Researcher: The target is the type IV secretion system putative lipoprotein virB7, from Cytophagales.

Target sequence: MKRILYILFFAAILSSCSKPEDAATIQNLNKEFISAWNNNDPDKVISYLAEDVQFLQGETHFSGKAEVADKWVKDTYTTIGDLKTNVVSTGADNAIAYEAGTFSVDVLPSGPDQLRGMGEGNFILLWKKSDNGEWKLSYAQLEGLPVQVKN

Starting minibinder: GPEDFDPLDGLPPPVFDLLARAFRFFFPALYARVRAELPDGSPEEIVRRLAAESSRVRRFLRRLR

Co-folded model of the target and the binder:
């Protein structure tokens, strides 16, 4: 009489485990975010921003969705096109994900006889999963290199 | 004197337009402030003010030539 019953505690410990679908989702979100810039769709770009998003570029710091939407997205979306990225680092879990790497843009002419340029830089886009399960852009950092005149 | 050329000297107006547009994207807060202070400023006036106020802009411009 008496055997001690060993109950192995199988806990699905930590809801923070990364899933392959979260990594693929962030890759798709970054592609859609870039596409919205390239399609001159500032409302779509803004739809990805978290309410508390932070933006850094050199000495520039914009804080919160309203300021980032106005001073980054709306004020600048017509100045660039053909945004391309080369991802050199990426990571994800079920709460936070990022892509970081290099980017290039065309600097668009203001009119038909004006010059086109090219800019390059480094970026990080950091996404956080909100309470309703949607991924929103929580932090963006760009660091530009000098622009060049393009043929 | 030294052989430091003003990288903006002799640039034609279309190049100043391009630079102003580039700086609008790459230095958006500084650009917005200068634009508010010079609401009727030409692209050249804006770019020259940006360069006067920021060593980062001046470093950016050194690569024009």
């Amino acid at each position: 009489m008496k055997r001690i019953l060993y109950i192995l505690f199988f806990a699905a410990i930590l809801s923070s485990c990364s899933k392959p679908e979260d990594a693929a989702t962030i890759q798709n979100l970054n592609k859609e975010f870039i596409s919205a810039w390239n399609n001159n769709d500032p409302d779509k770009v803004i739809s990805y921003l978290a309410e508390d998003v932070q933006f850094l570029q050199g000495e520039t710091h914009f804080s919160g969705k309203a300021e980032v939407a106005d001073k980054w997205v709306k004020d600048t979306y017509t100045t660039i096109g053909d945004l391309k990225t080369n991802v050199v680092s990426t990571g994800a879990d079920n709460a936070i994900a990022y892509e970081a790497g290099t980017f290039s843009v065309d600097v668009l002419p203001s009119g038909p006889d004006q010059l086109r340029g090219m800019g390059e830089g480094n970026f990080i886009l950091l996404w956080k999963k909100s309470d309703n399960g949607e991924w929103k852009l929580s932090y963006a950092q760009l660091e530009g290199l000098p622009v060049q005149v393009k043929n | 004197g030294p052989e430091d050329f003003d990288p903006l000297d002799g640039l034609p107006p279309p190049v100043f337009d391009l630079l102003a547009r580039a700086f609008r994207f790459f230095f958006p807060a500084l650009y917005a402030r200068v634009r508010a202070e010079l609401p009727d400023g030409s692209p050249e006036e804006i770019v020259r003010r940006l360069a006067a106020e920021s060593s980062r802009v001046r470093r950016f411009l050194r690569r024009l030539r």

Modeller: All structures and effects on binding here are computed predictions, not measurements.

Researcher: The first step combines P14E, V15I and L64A in the binder. P14 rests on target L115, while V15 and L64 graze target L115 and V147.

Modeller: The predicted effect is neutral, so the starting design stays. E14 only brushes target Q114, I15 has no lasting contact, and A64 still grazes V147. These positions seem peripheral.

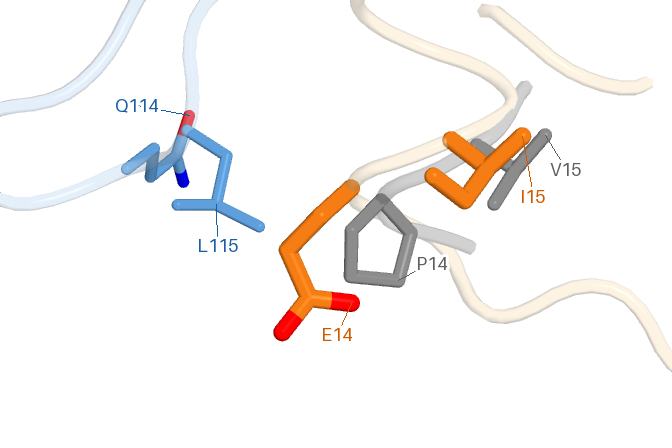
P14E and V15I near target Q114 and L115, with old side chains gray, new ones orange and target residues blue. Here and below, any dashes link polar atoms that lie close in one sampled model; only those that persist from model to model count as bonds in the text.

Researcher: What about R24L? The arginine hydrogen-bonds to the backbone of target D75 and lies against T79.

Modeller: It scores level and is not kept. Leucine loses the hydrogen bond but touches target T76 and T79, so packing may compensate.

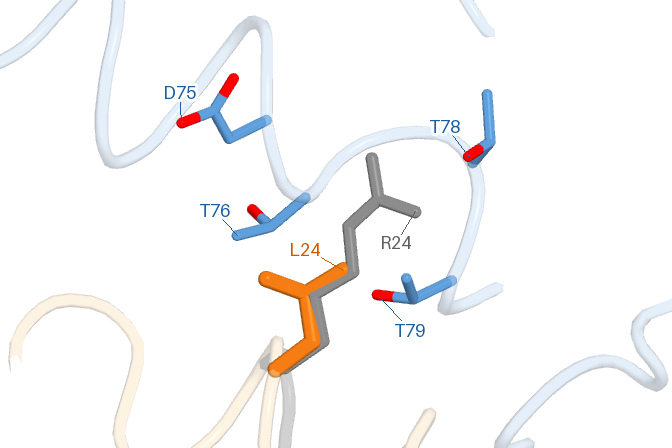
R24L beside target D75, T76 and T79.

Researcher: And R24K, F26I and R63Y together? Besides R24's contacts, F26 covers target F103, G119 and G144, and R63 meets target P146.

Modeller: The predicted loss is large, with no reliable placement of the binder. Losing a flat ring over the glycines could matter, but no replacement is isolated.

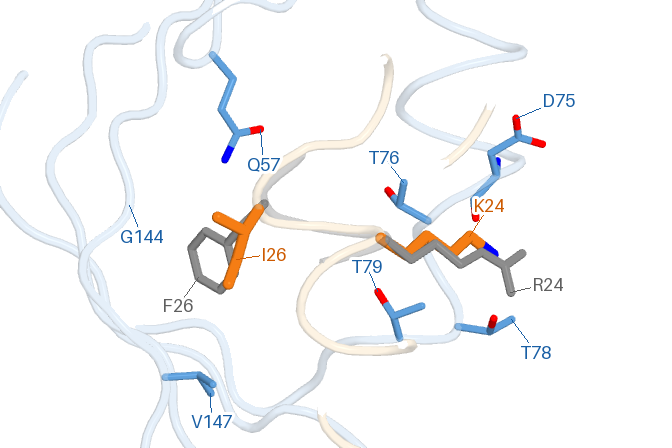
F26I and R24K overlaid on the earlier pose, near target D75, T79 and G144.

Researcher: Next come R21L, F25Y and F60S. R21 hydrogen-bonds to the backbone of target T78 and L108. F25 touches target I80 and L142, and F60 target L145 and P146.

Modeller: This scores far below the best design so far, and its pose is uncertain. It removes hydrogen-bond donors, adds a hydroxyl at a nonpolar patch and drops a ring, any of which might hurt.

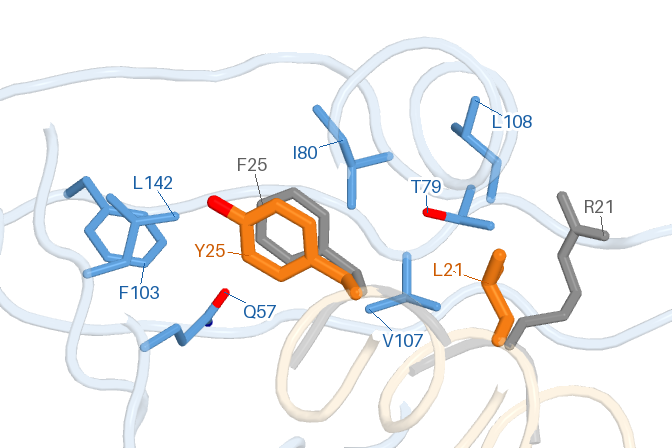
F25Y and R21L overlaid on the earlier pose, near target I80, L108 and L142.

Researcher: What does A29K do? This helix 2 alanine touches target T60 and F62, and its backbone hydrogen-bonds to T60.

Modeller: Predicted binding is about unchanged, so alanine stays. Lysine retains both neighbours but loses the hydrogen bond, and its length brings no evident benefit.

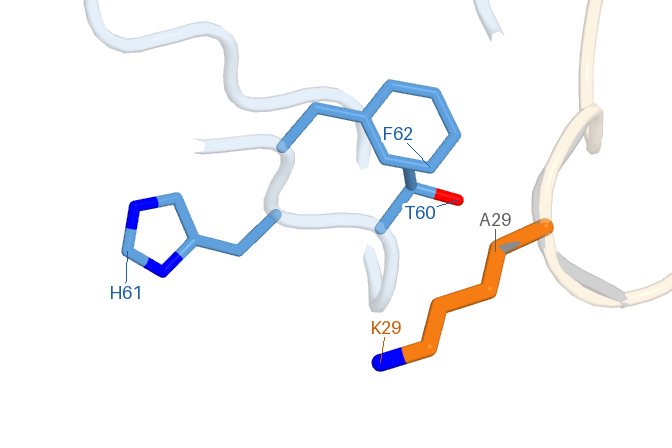
A29K beside target T60 and F62.

Researcher: Next door is P28L. The proline also sits against target T60 and F62.

Modeller: The modelled interface deteriorates, although leucine reaches target F55, Q57, F62 and T76 and makes a backbone hydrogen bond to Q57. The contacts don't explain the loss, but proline's rigidity may help shape the start of helix 2.

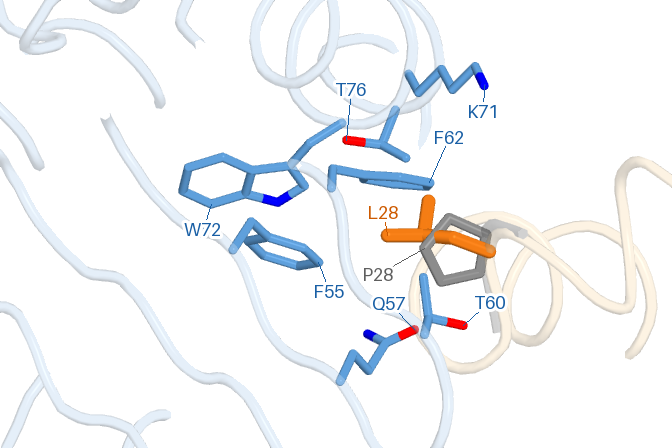
P28L among target F55, Q57, F62 and T76.

Researcher: And L18Q, in helix 1? The leucine nestles among target V107, L115, R116, G117 and V149.

Modeller: It is predicted to impair binding. Glutamine hydrogen-bonds to the R116 backbone and touches G117, but leaves the three hydrophobic side chains. One polar bond probably cannot repay that lost burial.

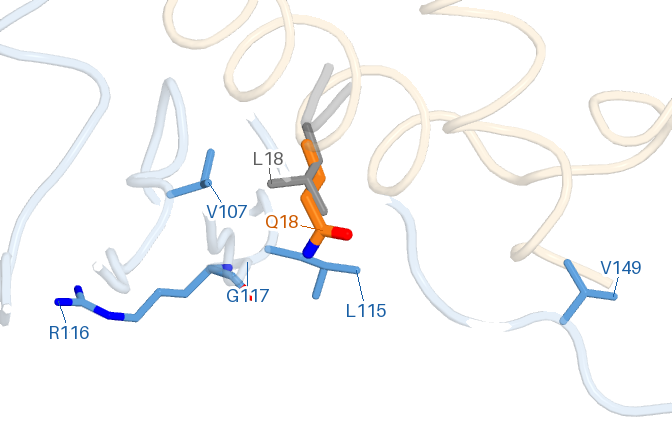
L18Q among target V107, L115, R116 and V149.

Researcher: How does V15Y fare? The valine only skims target L115.

Modeller: It scores about the same and is set aside. Tyrosine lies against target L115 and V149, but extra contact at this edge apparently adds little.

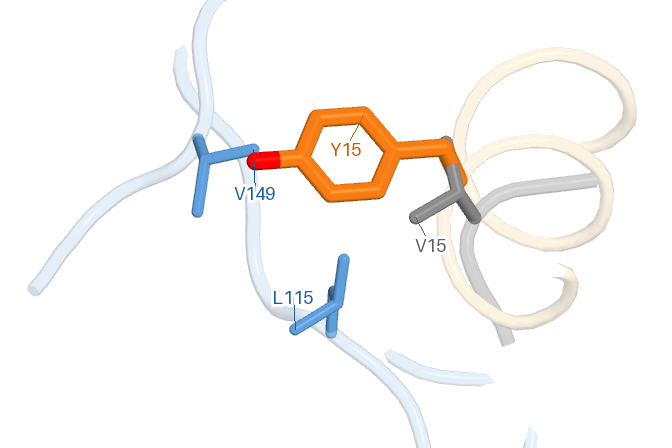
V15Y beside target L115 and V149.

Researcher: Now L18V, S54N and F60L. L18 occupies its hydrophobic patch, S54 grazes target E59, and F60 rests on target L145 and P146.

Modeller: The predicted effect is negative. N54 and L60 keep the same neighbours, while V18 no longer reaches target R116 and G117. Valine may be too short, though the other replacements could contribute.

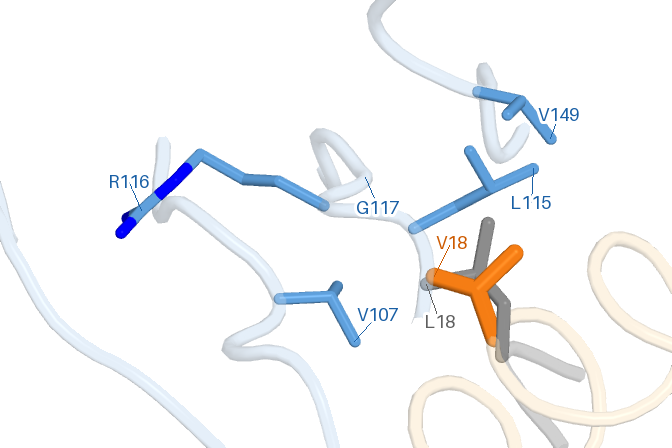
L18V near target V107, L115, R116 and G117.

Researcher: What about P14E and V15Y with F25L? The first two residues border target L115, and F25 contacts target I80 and L142.

Modeller: The modelled interface deteriorates sharply, leaving no dependable pose. P14E and V15Y each appeared in neutral steps, so suspicion falls on losing the F25 ring, though it is not changed alone.

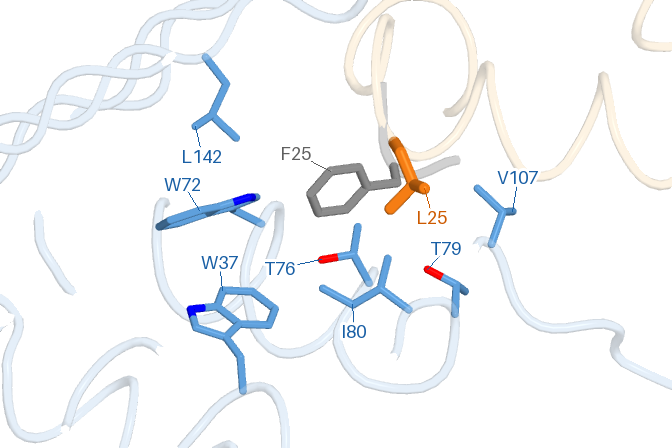
F25L near target I80, V107 and L142.

Researcher: And R21I alone? Besides its two hydrogen bonds, the arginine runs along target L108, P109 and S110.

Modeller: That brings a large predicted loss, and the binder cannot be placed with confidence. Arginine's reach and its donors for backbone carbonyls probably anchor helix 1, and isoleucine offers neither.

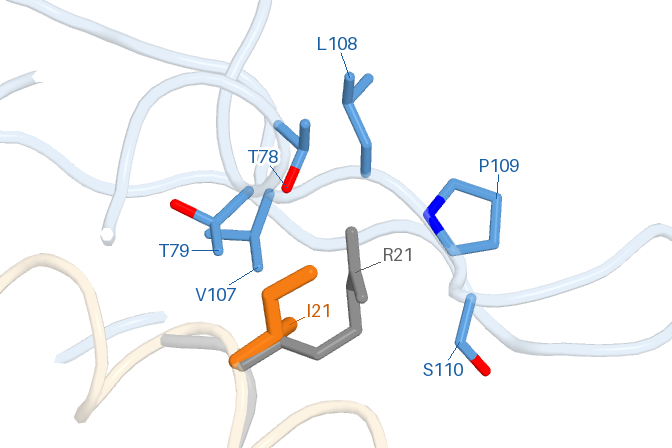
R21I overlaid on the earlier pose, near target T78, L108, P109 and S110.

Researcher: Next are V15I, F27D and A29G. V15 skims target L115, the loop residue F27 skims target T60, and A29 touches target T60 and F62.

Modeller: This scores above the starting design, and all three carry forward. I15 settles against L115, and G29 keeps the backbone bond to T60. D27 hydrogen-bonds to T60 and the backbone of target E59, despite E59's like charge. Binder A22 and F23 also gain contact with target P146. A better seated loop is plausible, but the credit belongs to the set.

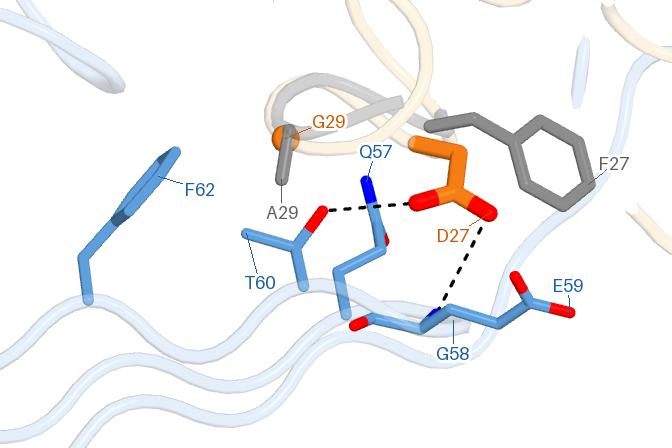
F27D and A29G beside target E59, T60 and F62.

Researcher: On that design, what about L18S, R21V and F26W? L18 contacts target V107 and L115, R21 bonds to the target backbone, and F26 spans target F103, V105, G119 and G144 to P146.

Modeller: The predicted effect is strongly negative, with no trustworthy pose. The changes at 18 and 21 echo earlier losses, so tryptophan itself cannot be judged.

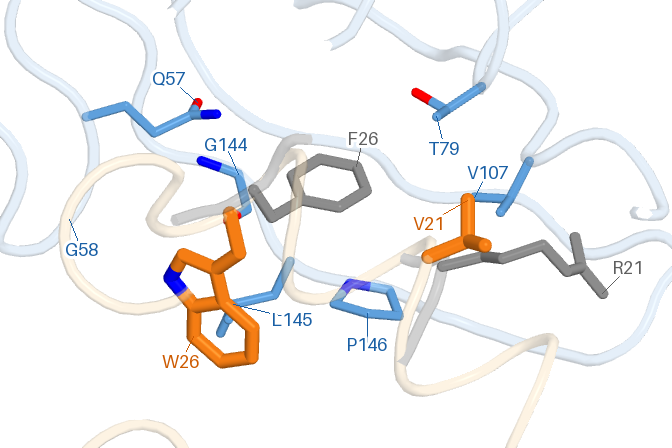
F26W and R21V overlaid on the earlier pose, near target V107, G144 and P146.

Researcher: And F25L, D27E and G29S? F25 touches target I80 and L142, while D27 and G29 both hydrogen-bond to target T60.

Modeller: It scores far below the best design so far, and the binder shifts. L25 loses target L142, and E27 loses aspartate's hydrogen bonds, though S29 adds one to T60. Both ring size and acid length may matter.

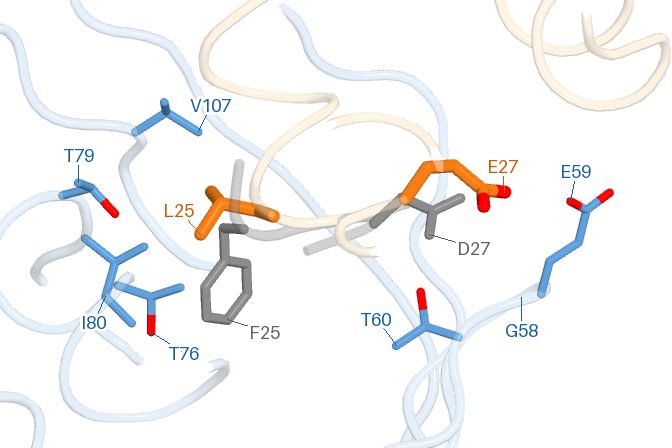
F25L and D27E near target E59, T60 and I80.

Researcher: Then G29N, E53I and S54D. G29 bonds to target T60, E53 grazes target E59, and S54 now hydrogen-bonds to E59.

Modeller: These are predicted to impair binding severely. N29 loses the backbone bond, I53 has no stable contact, and D54 puts a negative charge beside E59. Repulsion may contribute, and a new salt bridge from binder R56 to E59 does not make up the loss.

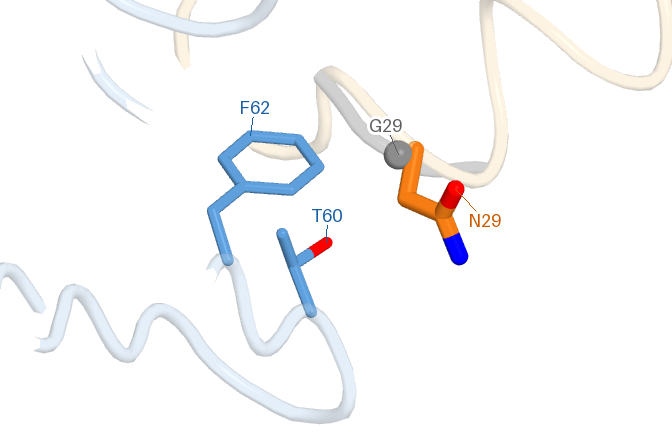
G29N beside target T60 and F62.

Researcher: What about L64A alone? This helix 4 leucine now has no persistent target contact.

Modeller: The modelled interface deteriorates. Alanine brushes target P146, while binder L18, R21 and A22 each lose a contact. Leucine may support the binder's own fold, although the same replacement was tolerated within the first step.

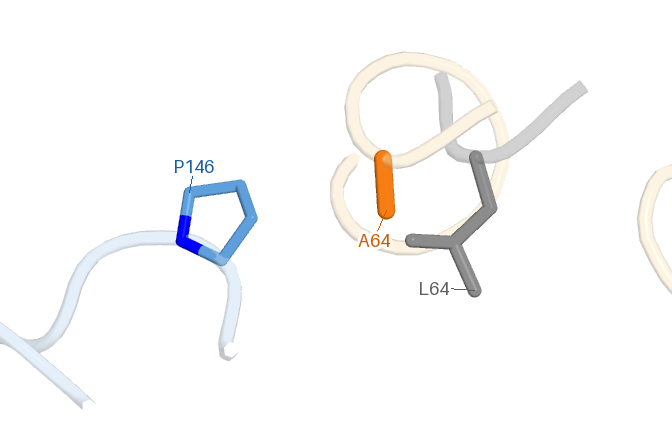
L64A near target P146.

Researcher: And R24H? The arginine still bonds to the backbone of target D75 and touches T79.

Modeller: It is predicted to improve binding and carries forward. Histidine keeps both contacts, rests against D75 and hydrogen-bonds to its side chain too. Binder R21 also regains a bond to the target T78 backbone. The compact polar ring seems to combine packing and hydrogen bonding, where leucine offered only packing.

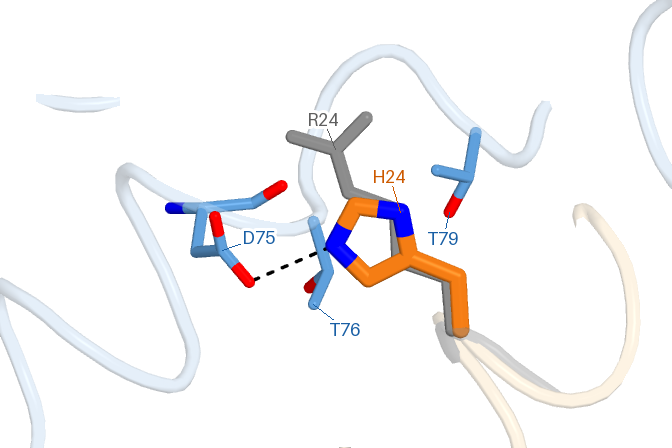
R24H beside target D75, T76 and T79.

Researcher: Now I15V, F26Q and E53P. I15 touches target L115, F26 covers the target surface around F103 and G144, and E53 has no regular partner.

Modeller: The predicted loss is large, and no pose is convincing. Glutamine may suit that nonpolar surface poorly, but proline could also disturb helix 3.

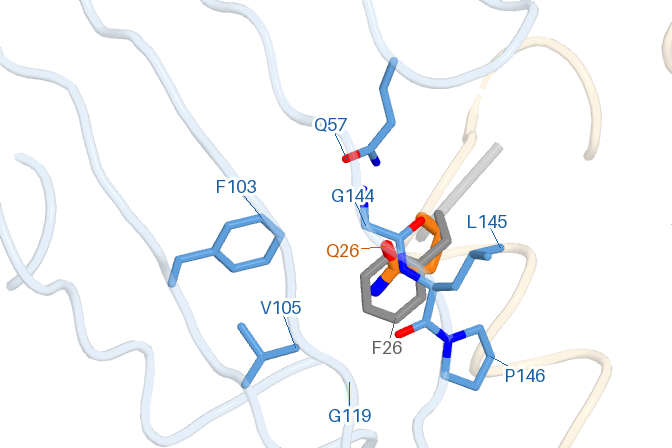
F26Q overlaid on the earlier pose, near target F103, V105, G119 and G144.

Researcher: What does H24G do? The histidine bonds to target D75 and lies against T79.

Modeller: It scores far below the best design so far, without a credible pose. Glycine removes the side chain's contacts and probably loosens helix 1.

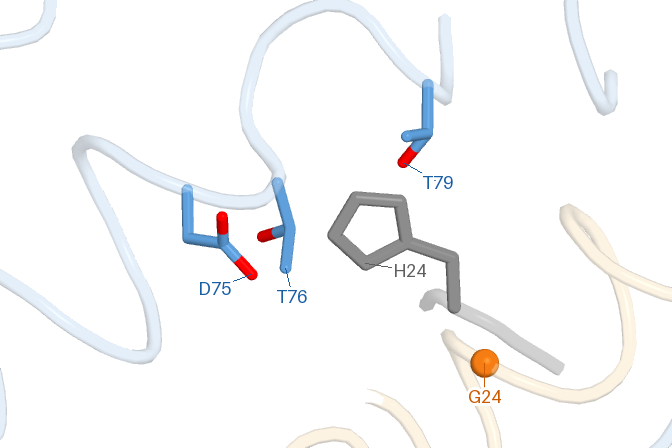
H24G overlaid on the earlier pose, near target D75, T76 and T79.

Researcher: Which design is best overall?

Modeller: The one carrying V15I, R24H, F27D and A29G. It scores far above the start, with a confidently predicted interface.

Final sequence: GPEDFDPLDGLPPPIFDLLARAFHFFDPGLYARVRAELPDGSPEEIVRRLAAESSRVRRFLRRLR

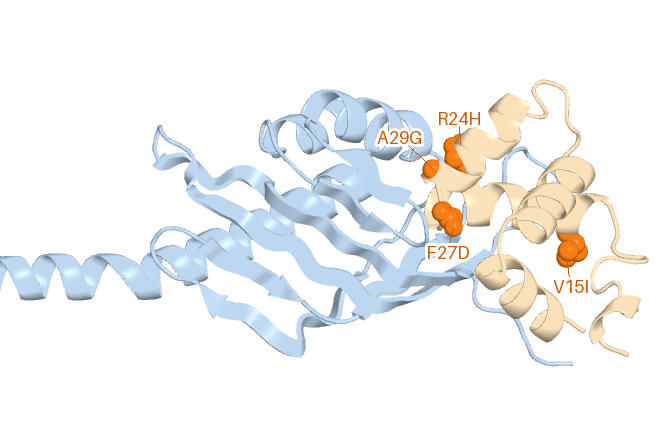
The final complex, with the target pale blue, the binder pale orange and the changed side chains as orange spheres.

Researcher: What does this target want from a binder?

Modeller: The predictions favor an interface carried mainly by helix 1. That means leucine at 18 against target V107 and L115, arginine at 21 reaching the backbone of target T78 and L108, and histidine at 24 bonding to target D75. Phenylalanines at 25 and 26 cover the nonpolar surfaces around target I80 and F103, though they were only replaced in combinations. Beside target T60, the favored set is aspartate, proline and glycine at 27 to 29.

The predictions disfavor a polar residue at 18, a branched hydrophobic one at 21, glycine at 24, leucine at 28 and trimming L64. An acid at 54 is also suspect, while extra bulk at 15 or 29 brings no predicted gain by itself.